The target is a DUF4440 domain-containing protein from Pseudomonadota.

Target sequence: MNIDEPEALASLTEASDAYEAALQDNDLDKMDQLFWDDFRTTRFGVRENLHGIAEIREFRIQRPGGAPARDNLRRTITVFGPDHGHCAIEFRYRGNGALGRQTQMWVRLDGAWRVIGAHISLLPA

Starting nanobody, numbered sequentially along the chain: EVQLVESGGGLVQAGESLRLSCAASGSLAGLRIAGWYRQPPGKQREGVAAIVKSDVTAYAESVKGRFAISKANAKNTVYLQMNSLRPEDTAVYYCKVTLGRRPYWGQGTQVTVSS

Predicted structure:
């Protein structure tokens, strides 16, 4: 199994860039395109556990103003074989300075990278 | 149909540099990703460097800091700058471009690095 093969790593990095931009802009359509359209997709956030793409879509629609503004402090992307990857981000919320972390499991399905699981948590103050 | 022709290979001494070019016979306007691969003697072909449409790049660990991939869209050409060459960089180097969903491969160019 190849680790960090350049084609897979470059393409996942581009997808991760697109997701982070969509998150910053609260672009609901683009965030949805980058998530796996499946009932098995998970997103565990700071205050919620979301099971399946339908719950994730509803959560984003109901979230006024989207995610809090943040600065990404460090991003680590690793690919395993041609179609599996992990993205870890350490961040700080601009409003209150809280430190957090996001991990995402990515798979490439039919030539397109999708998040199949995400976890977002805060470090204690 | 697109044809890719690699050039710039040859015999060099360790520590020297080479620049490989990959010229496409047609437009790279639909480029999703381009890359360089190499096949060392008696080994499997391996990825060396890649560049996506947005200019994000990635490199094999063995070449990070020494090699640089770039593209010139106006010239329909992809480049690999290879600095600080080592004997283990000896291989046939292949260009690959993906336009839309279709990959195209070049025929390869030999790079030989002597000590």
């Amino acid at each position: 199994m190849n680790i960090d093969e350049p084609e897979a790593l470059a393409s996942l990095t581009e997808a991760s860039d697109a997701y982070e931009a969509a998150l910053q802009d609260n672009d609901l359509d683009k965030m949805d395109q980058l998530f796996w359209d499946d009932f098995r997709t998970t997103r565990f956030g700071v205050r919620e556990n979301l099971h399946g793409i339908a719950e994730i879509r509803e959560f984003r629609i109901q979230r006024p103003g989207g995610a809090p503004a943040r600065d990404n402090l460090r991003r680590t992307i690793t690919v395993f074989g041609p179609d599996h990857g992990h993205c870890a981000i350490e961040f700080r919320y601009r409003g209150n300075g809280a430190l957090g972390r996001q991990t995402q499991m990515w798979v490439r399905l039919d030539g397109a990278w999708r998040v199949i699981g995400a976890h977002i948590s805060l470090l204690p103050a | 149909e697109v044809q890719l022709v690699e050039s710039g290979g040859g015999l060099v001494q360790a520590g020297e540099s080479l620049r490989l070019s990959c010229a496409a016979s047609g437009s790279l306007a639909g480029l999703r990703i381009a890359g360089w691969y190499r096949q060392p003697p008696g080994k499997q072909r391996e990825g060396v460097a890649a560049i996506v449409k947005s200019d994000v790049t990635a490199y094999a660990e063995s070449v990070k800091g020494r090699f640089a991939i770039s593209k010139a869209n106006a010239k329909n050409t992809v480049y690999l700058q290879m600095n600080s060459l080592r004997p283990e960089d000896t291989a046939v180097y292949y260009c690959k471009v993906t336009l839309g969903r279709r990959p195209y491969w070049g025929q390869g160019t030999q790079v030989t690095v002597s000590s």

All structures and binding effects here are computed estimates that have not been tested by experiment.

Q: What does V52R in the binder's CDR2 do to the starting design, our first reference?

A: It brings a large predicted loss. Val52 rests against Ala10 and Glu14 on a target helix, whereas Arg52 yields no reliable model of the complex. Arginine could in principle pair with glutamate, but it is probably too long for this spot.

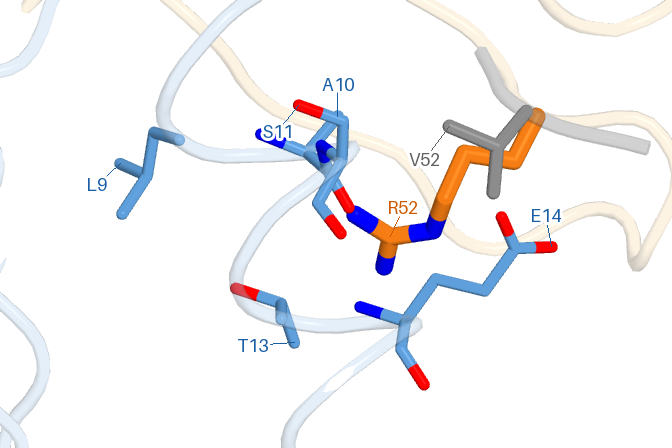
V52R is laid onto the earlier pose near target Ala10 and Glu14, with the old side chain gray, the new one orange and target residues blue. Dashes in these pictures mark polar contacts in a single prediction; only those that persist from model to model count as bonds in the text.

Q: How does A58M, also in CDR2, compare?

A: Predicted affinity is much lower. The binder's Ala58 fits against target Pro6, Leu9 and Ala10, and with methionine the binding mode becomes uncertain. These neighbors are nonpolar, so size is a likelier problem than hydrophobicity.

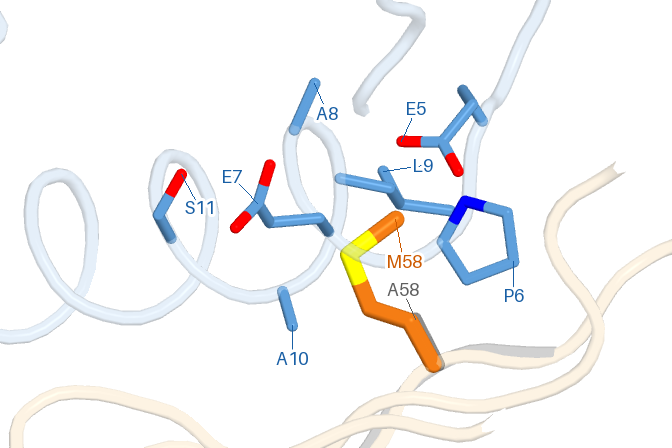
A58M is overlaid on the earlier pose beside target Pro6, Leu9 and Ala10.

Q: What about V52P together with A58R?

A: The calculation strongly disfavors the pair and finds no dependable placement for the binder. Proline may distort CDR2 beside target Ala10 and Glu14, while arginine brings bulk and charge toward target Pro6 and Leu9. Either could be responsible.

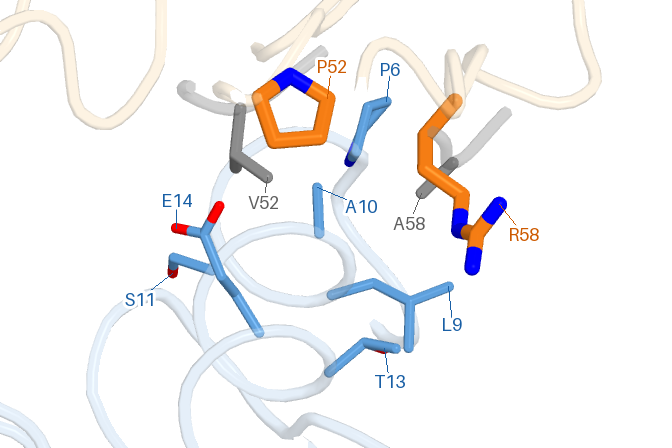
V52P and A58R are shown with target Pro6, Leu9, Ala10 and Glu14.

Q: What follows from R32K in CDR1 with D55G in CDR2?

A: The result is a large predicted gain, and this variant becomes the reference. Arg32 has no stable partner, but Lys32 hydrogen-bonds to the backbone of Gly111 in a target loop. Neither Asp55 nor Gly55 keeps steady contact with the target. Glycine might ease the CDR2 turn or help by removing a negative charge near an acidic surface, but this variant cannot apportion the credit.

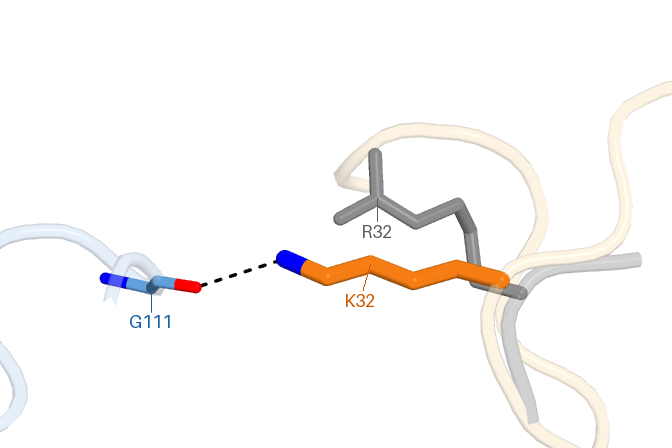
R32K is shown with target Gly111.

Q: How does the binder respond to V52G plus V56I?

A: Predicted affinity is essentially unchanged, so the reference stays. Val52 covers target Ala10, Ser11 and Glu14, while Gly52 only grazes Glu14. Ile56 keeps valine's contact with target Thr13 and adds Glu14. The binder's Ile33 also reaches target Ser11, and its Lys53 forms a backbone hydrogen bond to Glu14. These additions may offset the missing valine at position 52.

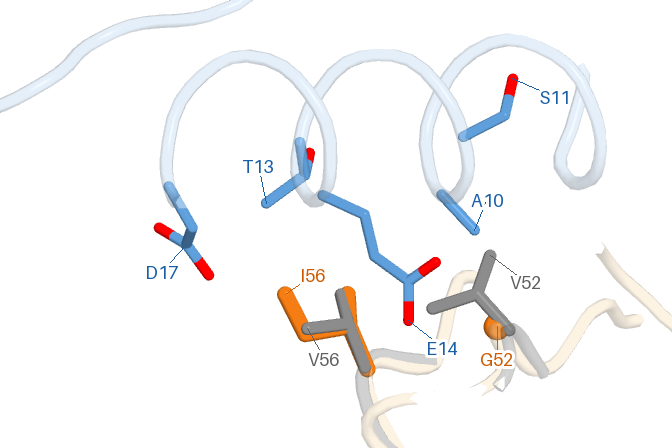
V52G and V56I appear beside target Ala10, Ser11, Thr13 and Glu14.

Q: What is the effect of R102S in CDR3?

A: It is predicted to impair binding. Neither residue steadily touches the target, and the binder's Lys96 even gains a salt bridge to target Glu7, so the contacts do not explain the loss. Giving up positive charge against an acidic target is one possibility.

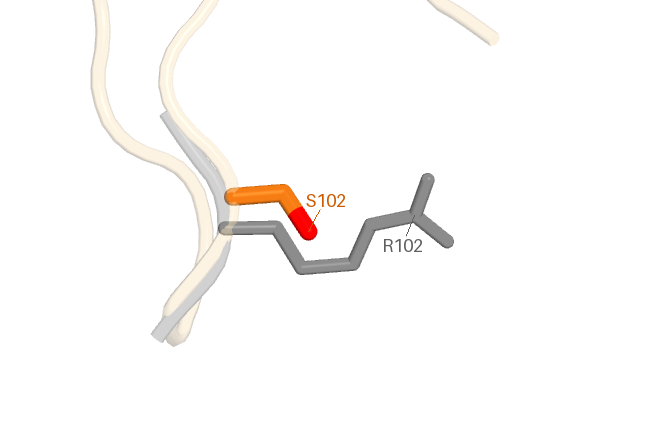
R102S is shown with no target residue near enough to draw.

Q: How does A50I in CDR2 fare?

A: Predicted affinity falls sharply. The binder's Ala50 lies against target Pro6 and Glu7, and the isoleucine variant cannot be placed with confidence. A branched side chain probably takes more room than this close approach allows.

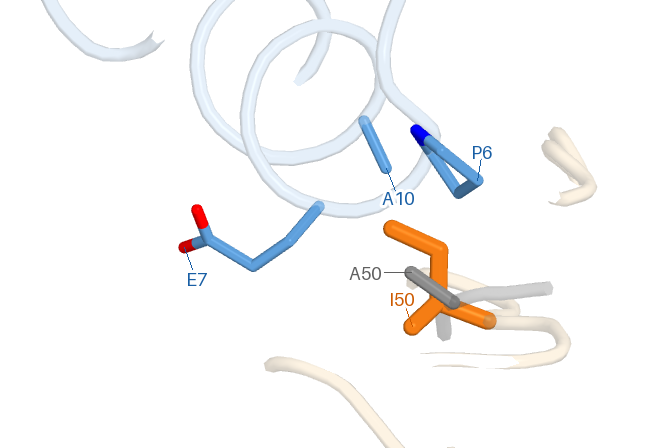
A50I is shown with target Pro6, Glu7 and Ala10.

Q: What happens with K53N and A58L?

A: A large loss is predicted, with no trustworthy arrangement of the complex. Lys53 only brushes target Glu14, whereas Ala58 sits against target Pro6, Leu9 and Ala10. Crowding by leucine would echo A58M, although removing lysine's charge may also contribute.

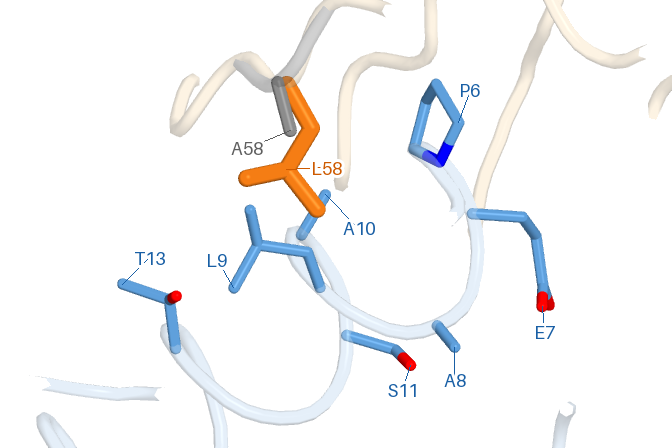
A58L is laid onto the earlier pose near target Pro6, Leu9 and Ala10.

Q: And A50L combined with V56K?

A: This pair is heavily disfavored by the calculation, and its binding mode is unresolved. Leucine enlarges the alanine facing target Pro6 and Glu7, and lysine replaces the valine against target Thr13. The result fits tight space at binder position 50 but says little about Lys56 alone.

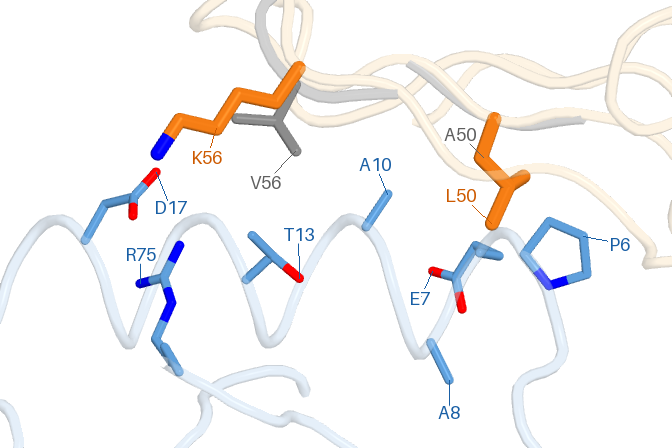
A50L and V56K are overlaid on the earlier pose with target Pro6, Glu7, Thr13 and Asp17.

Q: What do two tyrosines, K32Y and S54Y, do?

A: They give a predicted loss. Tyr32 trades lysine's hydrogen bond to target Gly111 for one to target Arg108. Ser54 hydrogen-bonds to target Glu14 through both backbone and side chain, while Tyr54 makes only glancing contact. Losing those bonds is a plausible cause, though neither substitution is tested alone.

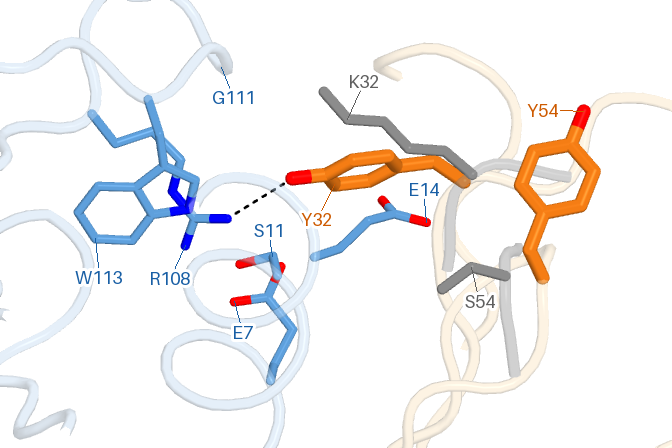
K32Y and S54Y are shown with target Glu14, Arg108 and Gly111.

Q: What if K32R restores the original arginine while Gly55 stays?

A: The calculation sees little difference, and the reference keeps Lys32. The hydrogen bond to target Gly111 disappears, while the binder's Lys96 gains a salt bridge to target Glu7. Because this variant differs from the start only by D55G, it points to Gly55 as the main source of the earlier predicted gain.

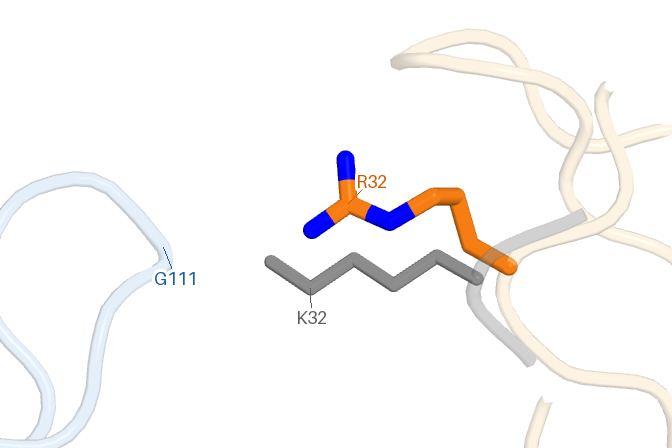
K32R is shown with target Gly111.

Q: How do V52Q and S54K perform together?

A: They are predicted to impair binding severely, and no convincing complex emerges. Both put longer side chains where compact Val52 and Ser54 meet target Glu14. Polar or positive groups may suit glutamate only if they fit the available space.

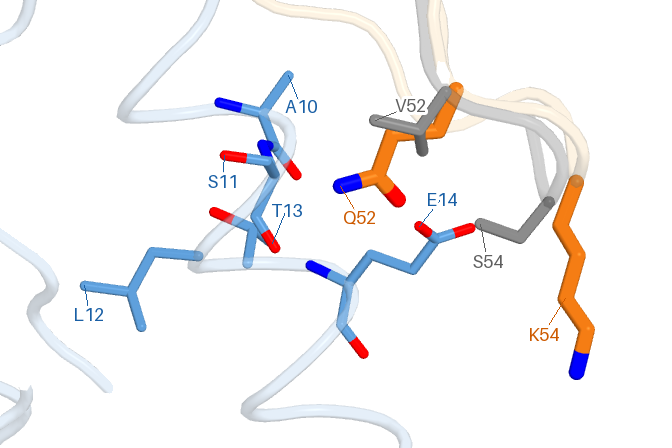
V52Q and S54K are laid onto the earlier pose near target Ala10, Ser11 and Glu14.

Q: What does V52T change?

A: Predicted affinity is higher, and this variant becomes the reference, retaining Lys32 and Gly55. Threonine preserves valine's packing against target Ala10 and Glu14, gives up Ser11 and adds a hydrogen bond to Glu14. The binder's Val56 now also reaches Ala10 and Glu14, while its Ser54 loses packing but keeps its hydrogen bonds. The likely advantage is a hydroxyl for the glutamate within nearly the same shape as valine.

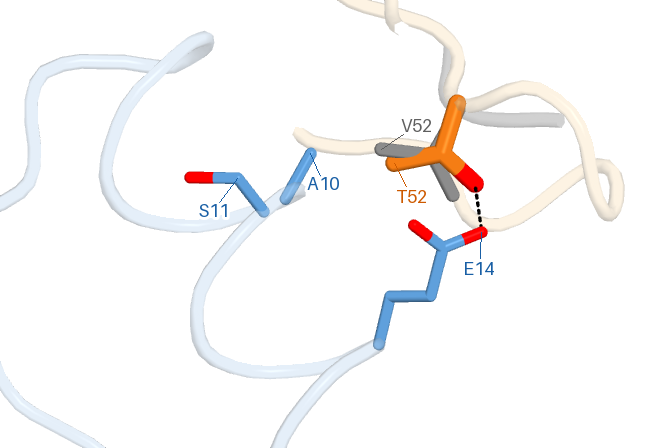
V52T is shown with target Ala10, Ser11 and Glu14.

Q: What comes of R101Y in CDR3?

A: There is a large predicted loss. Arg101 and Tyr101 both only skim target Asp110, so direct contacts offer no explanation. Arginine may supply longer-range attraction to that acidic residue or support the loop's shape.

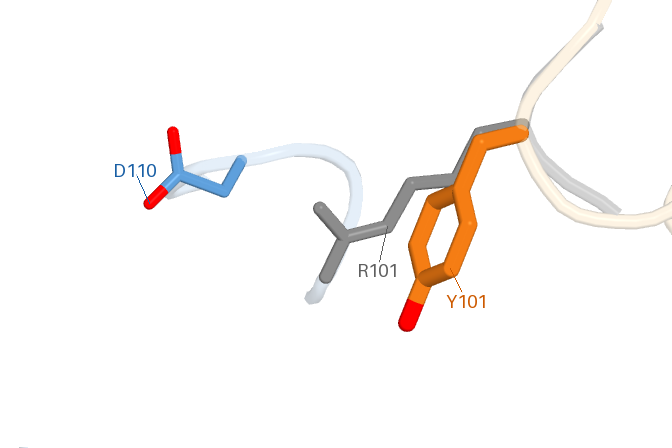
R101Y is shown with target Asp110.

Q: How does A58N with Y59K compare?

A: Predicted affinity is far lower despite similar contacts. Asn58 still meets target Pro6, Leu9 and Ala10, Lys59 grazes Pro6 as tyrosine does, and the binder's Ile33 adds target Ser11. Pressing a polar amide against a nonpolar patch may be costly, but Y59K could share the blame.

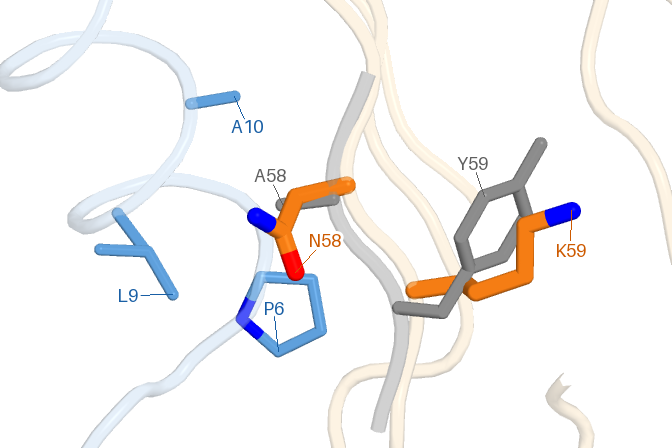
A58N and Y59K appear beside target Pro6, Leu9 and Ala10.

Q: What happens when S54H accompanies R101Y?

A: The combination is strongly disfavored by the calculation. His54 retains serine's hydrogen bonds to target Glu14 and adds packing, while Tyr101 lies against target Gly111 in place of arginine's faint contact with Asp110. R101Y alone already gives a large predicted loss, so histidine does not rescue it and its own effect is unclear.

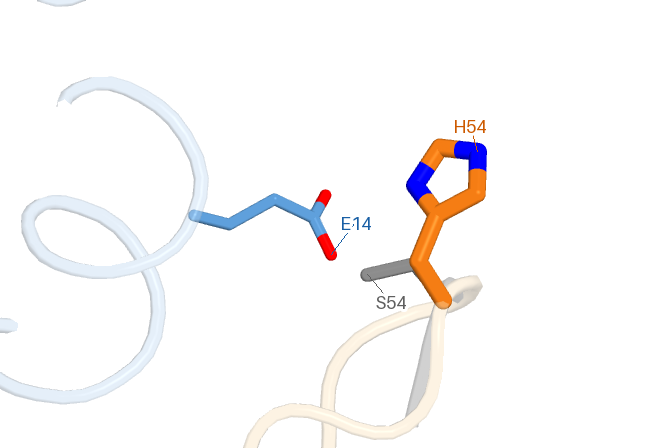
S54H is shown with target Glu14.

Q: What is the effect of T52R with A58V?

A: The pair is predicted to weaken binding greatly, leaving the binder's position uncertain. Arginine displaces the threonine that hydrogen-bonds to target Glu14, and valine adds bulk toward target Pro6, Leu9 and Ala10. Arg52 gives a large predicted loss by itself in the starting design, so valine cannot be judged separately.

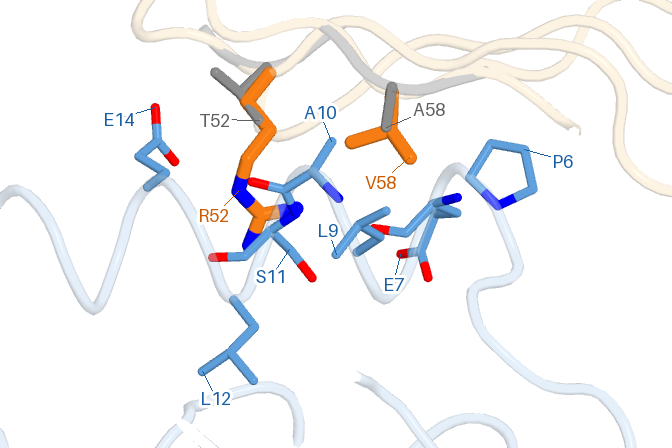
T52R and A58V are overlaid on the earlier pose near target Pro6, Leu9, Ala10 and Glu14.

The best design overall carries R32K, V52T and D55G, with a confidently modeled interface and much higher predicted affinity than the start.

Final sequence: EVQLVESGGGLVQAGESLRLSCAASGSLAGLKIAGWYRQPPGKQREGVAAITKSGVTAYAESVKGRFAISKANAKNTVYLQMNSLRPEDTAVYYCKVTLGRRPYWGQGTQVTVSS

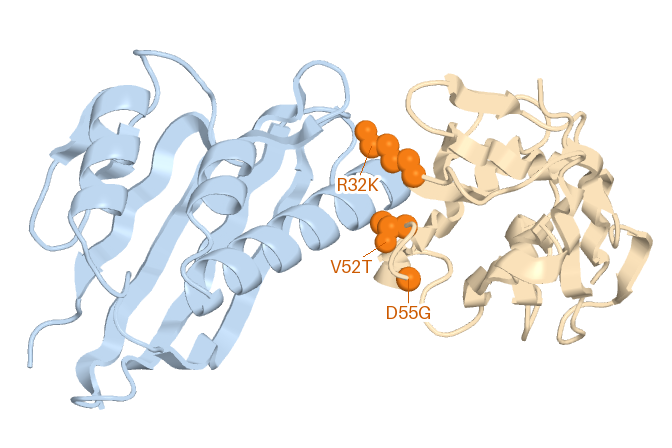
The final complex shows the target in pale blue, the binder in pale orange and the side chains that differ from the start as orange spheres.

The predictions favor a CDR2 of compact side chains fitted to the target helix from Pro6 to Glu14. Alanine suits binder positions 50 and 58, around target Pro6, where every variant with a larger residue is disfavored. Thr52 and Ser54 supply small hydrogen-bond donors for target Glu14, while Val56 packs against Ala10, Thr13 and Glu14 and the binder's Ile33 against Glu7.

Around this core, the predictions favor glycine at binder position 55, accept lysine or arginine at 32, and prefer keeping Arg101 and Arg102 despite their scant direct contact. They argue against bulk at 50 and 58, long side chains at 52, and replacing those CDR3 arginines with neutral residues.